How does a small protein hold on to a surface where greasy side chains lie among charged ones? This mostly helical site on the retrotransposon gag domain-containing protein of Austropuccinia psidii MF-1 mixes tryptophan, leucine and alanine with lysine, arginine and glutamate. Covering nonpolar surface generally pays, but taking water from a charge is costly unless a partner replaces it. All structures and outcomes here come from computer prediction, and real binding may differ.

The target: MSYSEKEALKQLPEASSWAKFSGIGEYDHMELIDYIDGLFITVPSIPDHWITARLNTAFKGHASIWYTEMKEIHGRRNWPWGKSQIIQKYSNGT

The starting design, an 86-residue minibinder that meets it with two helices: STETLTITPNAEDAPKEDVTVEIKNVSNYEAVDDIFDKLAKLGVDASKLDKQIVDFFIDAGENATFDVVLVVKGDTVTITITVVEN

Predicted structure:
């Protein structure tokens, strides 16, 4: 990874600033998806695992449990996969 | 050669009994992924540790392999990282 790529990754918002998605209430799954999509715009040429490795920090409550279980079952997956799983799980709850 | 770095960040939500978790033979980004997964399973909110962990592994580079020991004790998380050559 080049110096400029390392610096771009280090400029991503730290996970303590990420809103947490619980699956209920005011912050919905599409807002989560838009936020994470925005992170990938900051570092478009860098492997997506540098964001997905931290993705557990974007969930709380039952959604965190669900996401951790999905990772145990399916292993490490990219963001397009994670996005589709979030949509499948939470879109029918509207 | 092998290097060891101990990071002792404060974790506000880690009130569990002493728990030791080992992660072996992982790349830089796999180490990050596994650390956050293990902490999440322990009920530890690792959001405040995020930048310290990620910046360390970004700087460590992609050509190293790591062993990691996580010790959760009270409100403290100790992350001991050993660089494993080859």

## Positions 37, 55 and 57

The binder's D37, in the first helix, hydrogen-bonds to target N56 and forms a salt bridge with K71. In its second helix, D55 lies against target K10 and F57 grazes target W50. What follows from D37→E, D55→A and F57→E?

Computed binding falls sharply, and the candidate cannot be placed reliably. A new charge beside the target's tryptophan may be costly, though the changes cannot be separated.

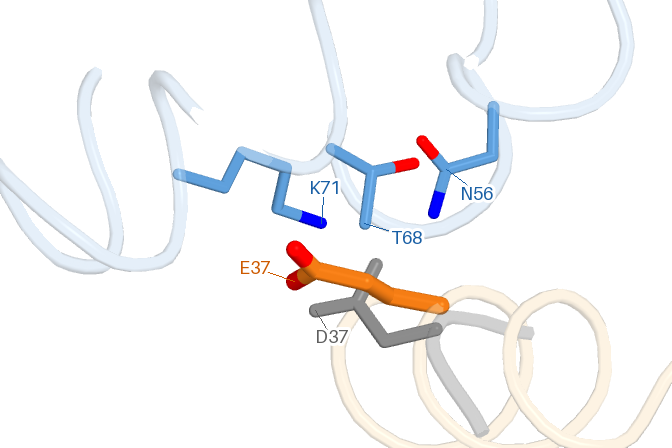
D37→E overlaid on the earlier pose near target N56, T68 and K71, with the old side chain gray, the new orange and target residues blue. Each close-up shows one of several predicted models, with close polar atoms joined by dashes; the description keeps to bonds found in a majority of the models.

## Along the second helix

Binder D50 pairs with target R54 and hydrogen-bonds to the backbone of A15. Binder D55 meets target K10, while I58 nestles among target K6, L9, K10 and W50. How do D50→N, D55→N and I58→S fare?

They are predicted to be deleterious. N50 touches target A15 but has no salt bridge, N55 makes no lasting contact, and S58 meets only target M1 and W50. Lost charge pairing and thinner packing probably both matter.

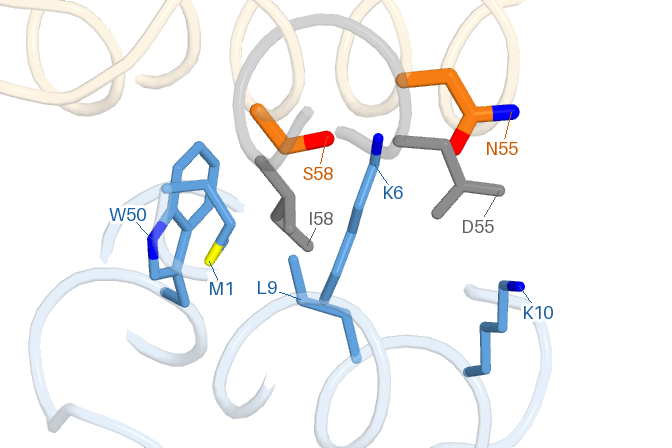
I58→S and D55→N with target M1, K6, L9, K10 and W50.

## Positions 28, 47 and 55

Binder N28 rests on target W50, and D55 on target K10. The binder's S47 sits against target A15 and S16, hydrogen-bonding to the S16 backbone and K20. What about N28→V, S47→M and D55→E?

The result is a large predicted loss, with no dependable placement. Methionine may be too long for the close approach that serine allows.

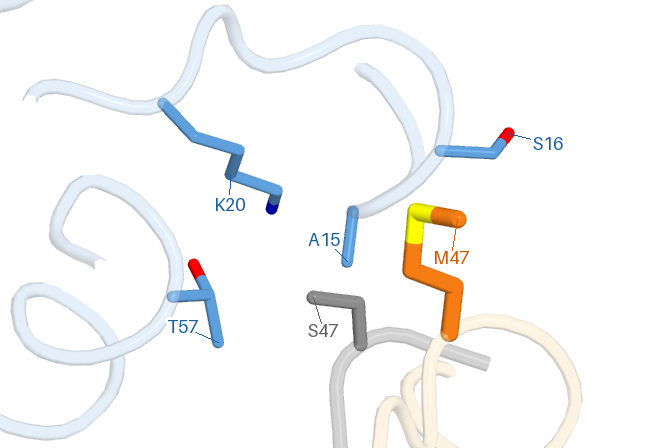
S47→M beside target A15, S16, K20 and T57.

## A hydroxyl at 36

In the binder's first helix, F36 lies against target R54 and T57. Does F36→Y matter?

It is predicted to be neutral and is not kept. Tyrosine has the same partners, suggesting that the shared ring does the work. Elsewhere, binder K41 stops packing against target E72.

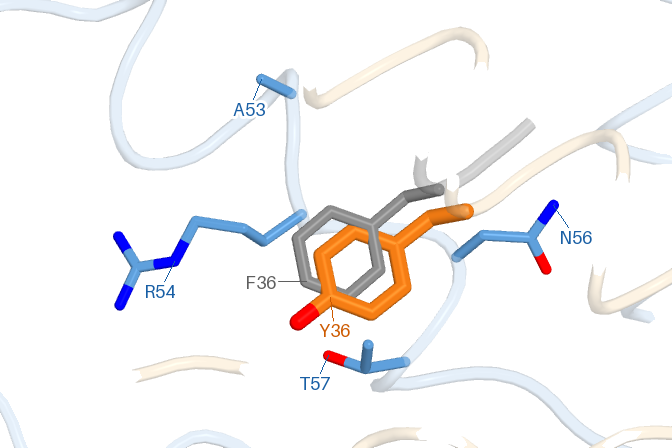
F36→Y among target A53, R54, N56 and T57.

## Redistributing rings

Binder Y29 covers target H49 and W50, F36 meets target R54 and T57, and I58 touches target K6, L9, K10 and W50. Where do Y29→N, F36→L and I58→F lead?

Computed binding goes far down, and no convincing complex emerges. Removing rings from one helix may leave gaps, while adding one to the other may crowd it.

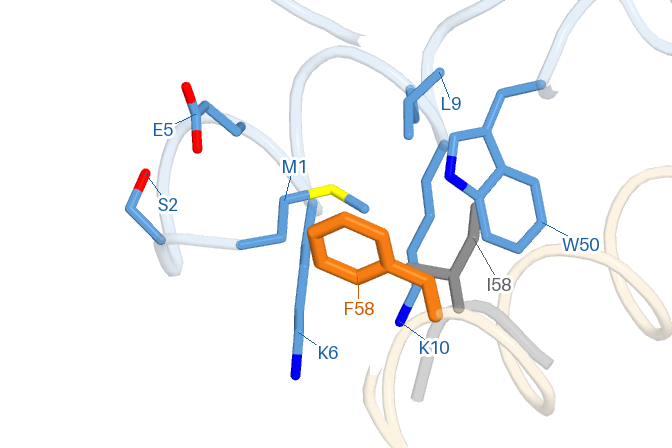
I58→F overlaid on the earlier pose, with target residues including K6, L9, K10 and W50.

## Positions 29, 50 and 57

Binder Y29 leans on target H49 and W50, D50 engages target A15 and R54, and F57 brushes target W50. What would you expect of Y29→F, D50→L and F57→M?

Together they are predicted to be strongly deleterious, leaving the binder's position uncertain. One plausible cause is that leucine can make neither the salt bridge nor the hydrogen bond of aspartate's side chain.

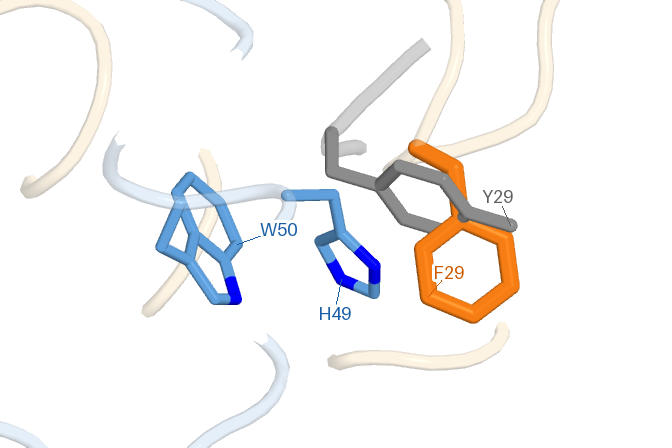
Y29→F overlaid on the earlier pose beside target H49 and W50.

## One carbon fewer at 58

Binder I58 sits among target K6, L9, K10 and W50. What does I58→V do alone?

Computed binding holds level, so the starting design stays. Valine trades target K10 for M1 and keeps the rest, while binder V32 reaches target R54. A smaller branched hydrophobic group apparently suffices.

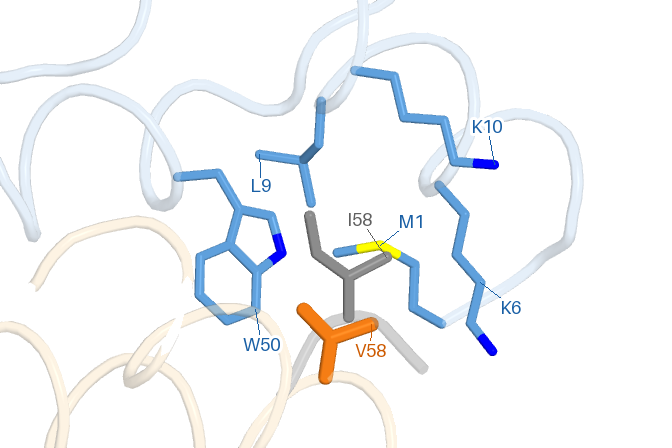
I58→V with target M1, K6, L9, K10 and W50.

## Along the first helix

Binder N28 touches target W50, F36 rests on target R54 and T57, and D37 makes polar links to target N56 and K71. How about N28→L, F36→Y and D37→L?

This is a predicted gain, and all three changes enter the best design so far. L28 lies against target W50, Y36 keeps its partners, and L37 meets target E72. Binder D45 gains a salt bridge with target K20, while D33 loses one with target R76. Since F36→Y alone is neutral, nonpolar packing by one or both leucines is the likelier cause.

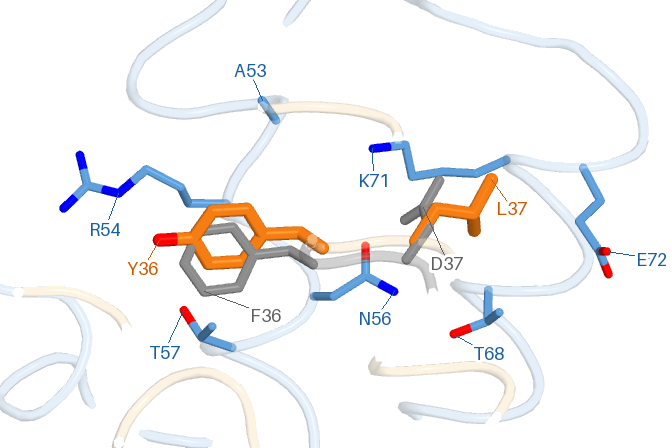
F36→Y and D37→L with target residues including R54, T57, K71 and E72.

## Two loops and position 57

In the binder's loops, D45 pairs with target K20 and E62 touches target M1. Binder F57 skims target M1 and W50. What comes of D45→W, F57→I and E62→A?

Predicted binding drops steeply, with no trustworthy arrangement. Replacing a lysine's acidic partner with a bulky ring may contribute.

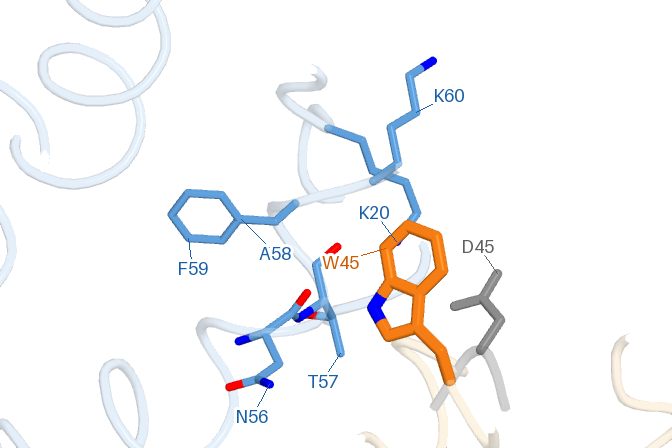
D45→W overlaid on the earlier pose, with target residues including K20, N56 and T57.

## Larger side chains

Binder D33 pairs with target K71 and touches R76. Binder A46 just reaches target T57, and E62 meets target M1. Do D33→Y, A46→L and E62→W help?

No, computed binding goes down. Yet Y33 contacts target A53, K71, R76 and the G75 backbone, L46 settles on target T57, and W62 spreads over target M1, E5, K6 and L9. The salt bridges from binder positions 33 and 45 vanish, which may outweigh the added contact, even though binder D34 now pairs with target R76.

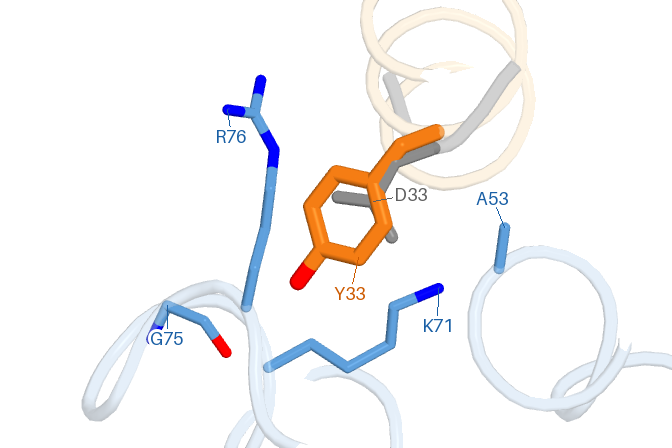
D33→Y with target A53, K71, G75 and R76.

## Positions 29, 36 and 58

Binder Y29 touches target H49, Y36 covers target R54 and T57, and I58 meets target K6, L9 and K10. What happens with Y29→D, Y36→K and I58→F?

A heavy predicted loss follows, without a reliable complex. Lysine beside the target's arginine could be repelled, and the first helix again loses its tyrosine at 29 and its ring at 36.

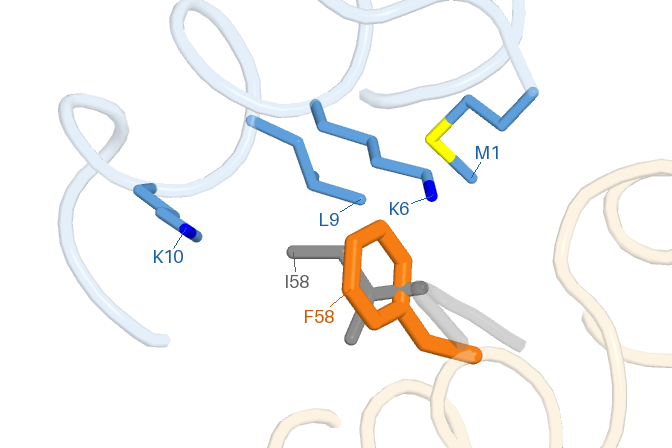
I58→F overlaid on the earlier pose near target M1, K6, L9 and K10.

## Prolines and a shorter acid

The binder's P9, in the first strand, and A64, in a loop, have no stable target contact, while E62 touches target M1. What might P9→V, E62→D and A64→P do?

They are predicted to be beneficial, and all are carried forward. V9 and P64 stay off the target, D62 only grazes target M1, and binder D33 regains its salt bridge with target R76. The contacts explain little, though proline might stiffen the loop.

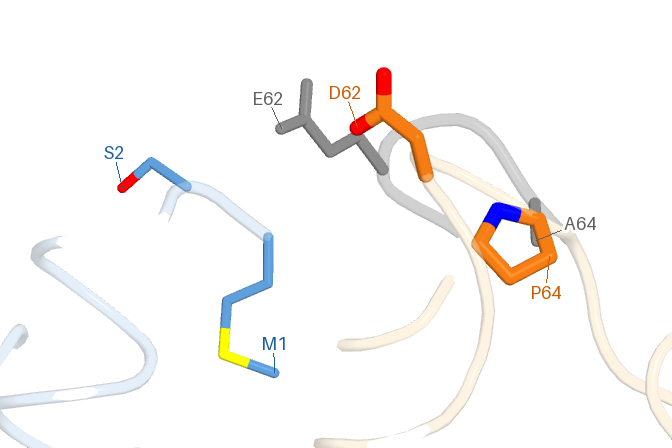
E62→D and A64→P near target M1 and S2.

## A double ring at 36

Binder Y36 rests against target R54 and T57. How does Y36→W compare?

It brings a predicted loss. Tryptophan keeps target R54 but loses T57, suggesting that the single ring of phenylalanine or tyrosine fits better.

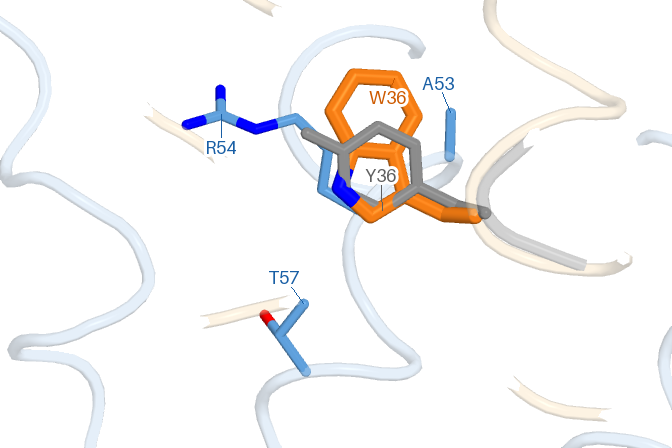
Y36→W beside target A53, R54 and T57.

## Positions 41, 46 and 54

Binder K41 forms a salt bridge with target E72, A46 brushes target T57, and V54 lies against target L9 and R54. What is the effect of K41→T, A46→K and V54→Q?

Computed binding plunges, and the placement becomes uncertain. Losing an ion pair and making a nonpolar contact polar are both plausible causes.

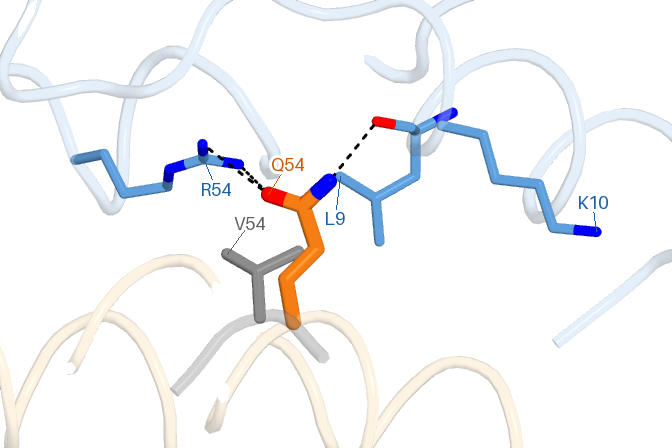
V54→Q with target L9, K10 and R54.

## Three charges replaced

Binder D33 pairs with target R76, D50 holds target A15 and R54, and K51 touches target E14. Where do D33→V, D50→L and K51→Y leave us?

The candidate is predicted to be much weaker and finds no clear position. Removing the acidic partners of the target's arginines is a likely reason, though neither removal is tested alone.

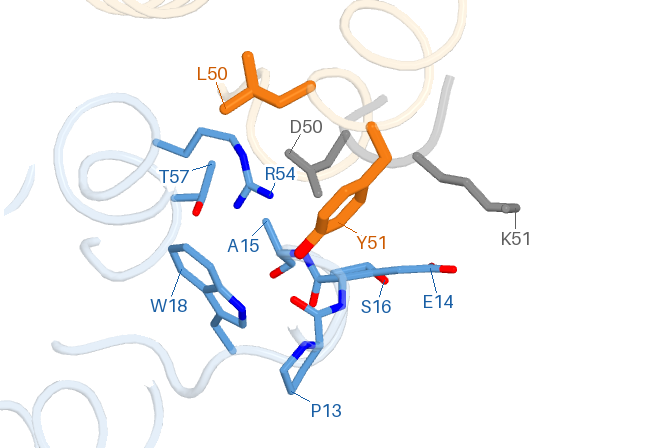
K51→Y and D50→L overlaid on the earlier pose, with target residues including E14, A15 and R54.

## Positions 41, 47 and 54

Binder K41 pairs with target E72, S47 now sits against target A15 and T57, and V54 meets target L9 and R54. What of K41→N, S47→Y and V54→E?

The predicted loss is large, with no credible complex to inspect. Tyrosine may crowd serine's niche, glutamate may dislike the neighboring leucine, and asparagine cannot supply lysine's charge.

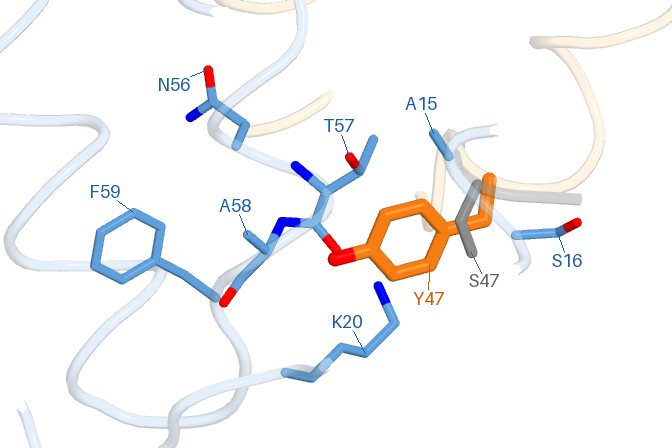
S47→Y overlaid on the earlier pose, with target residues including A15, S16, K20 and T57.

## Close chemical relatives

Binder Y29 hydrogen-bonds to target E5 and touches H49 and W50. Binder D33 pairs with target R76, and Y36 covers target R54 and T57. Do Y29→F, D33→E and Y36→F make a difference?

Yes, they are predicted to be deleterious. F29 retains only target H49, E33 shifts its salt bridge to target K71, and F36 keeps the same neighbors. Given the earlier neutral exchange at 36, suspicion falls on the missing hydroxyl at 29 or the longer acid.

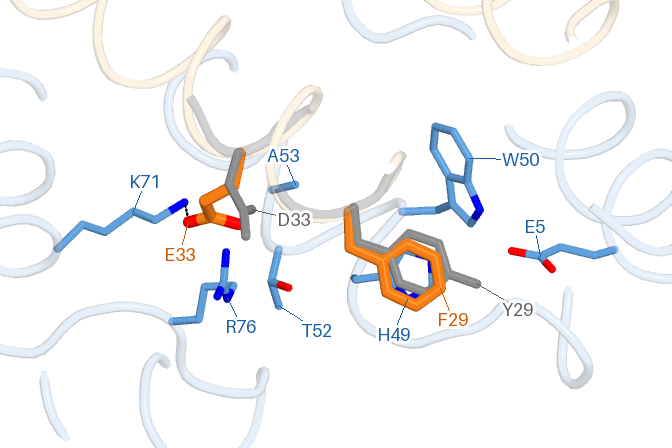
D33→E and Y29→F with target residues including E5, H49, W50, K71 and R76.

## The third strand

Binder V72 has no lasting contact with the target. What should V72→K do?

Computed binding goes up, and the change joins the best design so far. Lysine makes no steady contact either, while binder V32 gains target A53 and binder A40 loses target N56. The contacts offer no clear explanation, so the effect may be indirect.

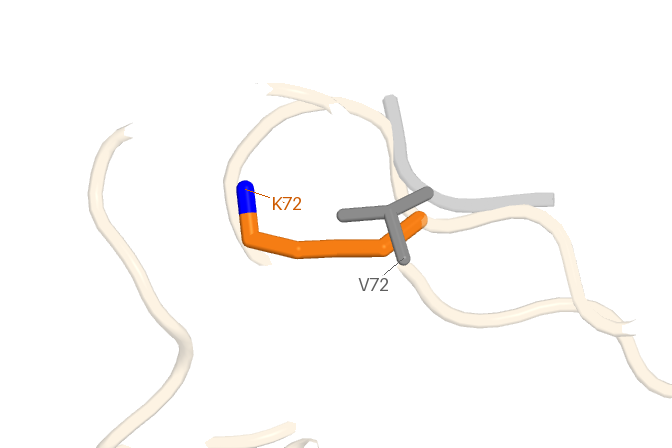
V72→K, with no target residue near enough to draw.

## Positions 20, 27 and 63

The binder's T20, in the second strand, and S27, in a loop, have no regular target partners, while loop residue N63 skims target M1. How do T20→V, S27→E and N63→K turn out?

Predicted binding is essentially unchanged, and they are not kept. None of the new residues holds on to the target, and contacts gained and lost elsewhere may cancel.

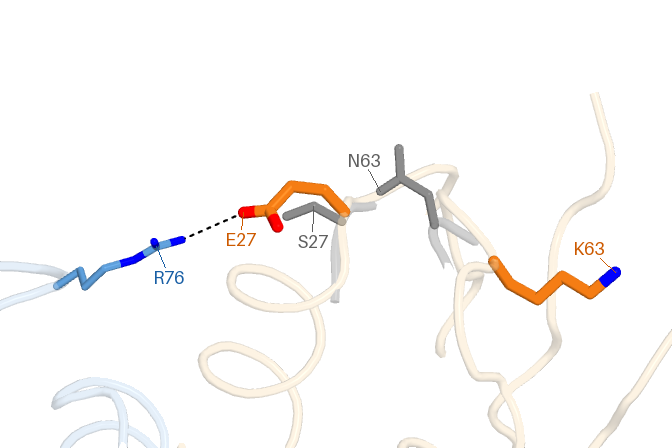
S27→E and N63→K with target R76.

## What the target asks of a binder

The best design overall carries P9→V, N28→L, F36→Y, D37→L, E62→D, A64→P and V72→K. Its predicted binding is far better than the starting design's, and its interface is modelled with confidence.

Its sequence: STETLTITVNAEDAPKEDVTVEIKNVSLYEAVDDIYLKLAKLGVDASKLDKQIVDFFIDAGDNPTFDVVLVKKGDTVTITITVVEN

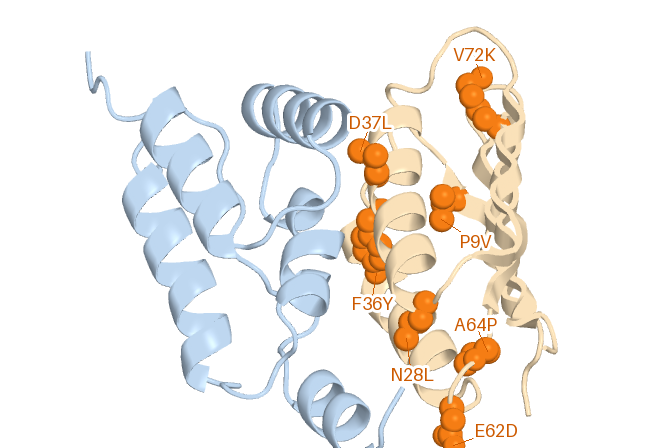
The final complex, with the target pale blue, the binder pale orange and side chains that differ from the start as orange spheres.

On the binder's first helix, the predictions favor leucines at 28, against target W50, and at 37, against target K71 and E72, although these are only tested together. They favor a single aromatic ring at 36, over target R54 and T57, and probably tyrosine at 29, reaching target E5 and H49. On the second helix, they favor a small residue at 47 and branched hydrophobic ones at 54 and 58, near target L9. Either isoleucine or valine serves at 58.

Around this packing, the predictions favor matched charges: binder D33 with target K71 and R76, K41 with target E72, D45 with target K20, and D50 with target R54. They argue against tryptophan at 36 and, less certainly because the changes come in groups, against removing those charges, adding bulk at 47, making 54 or 58 polar, or putting phenylalanine at 58. They also reward some changes away from the interface, such as lysine at 72, while extra contact alone does not ensure a predicted gain.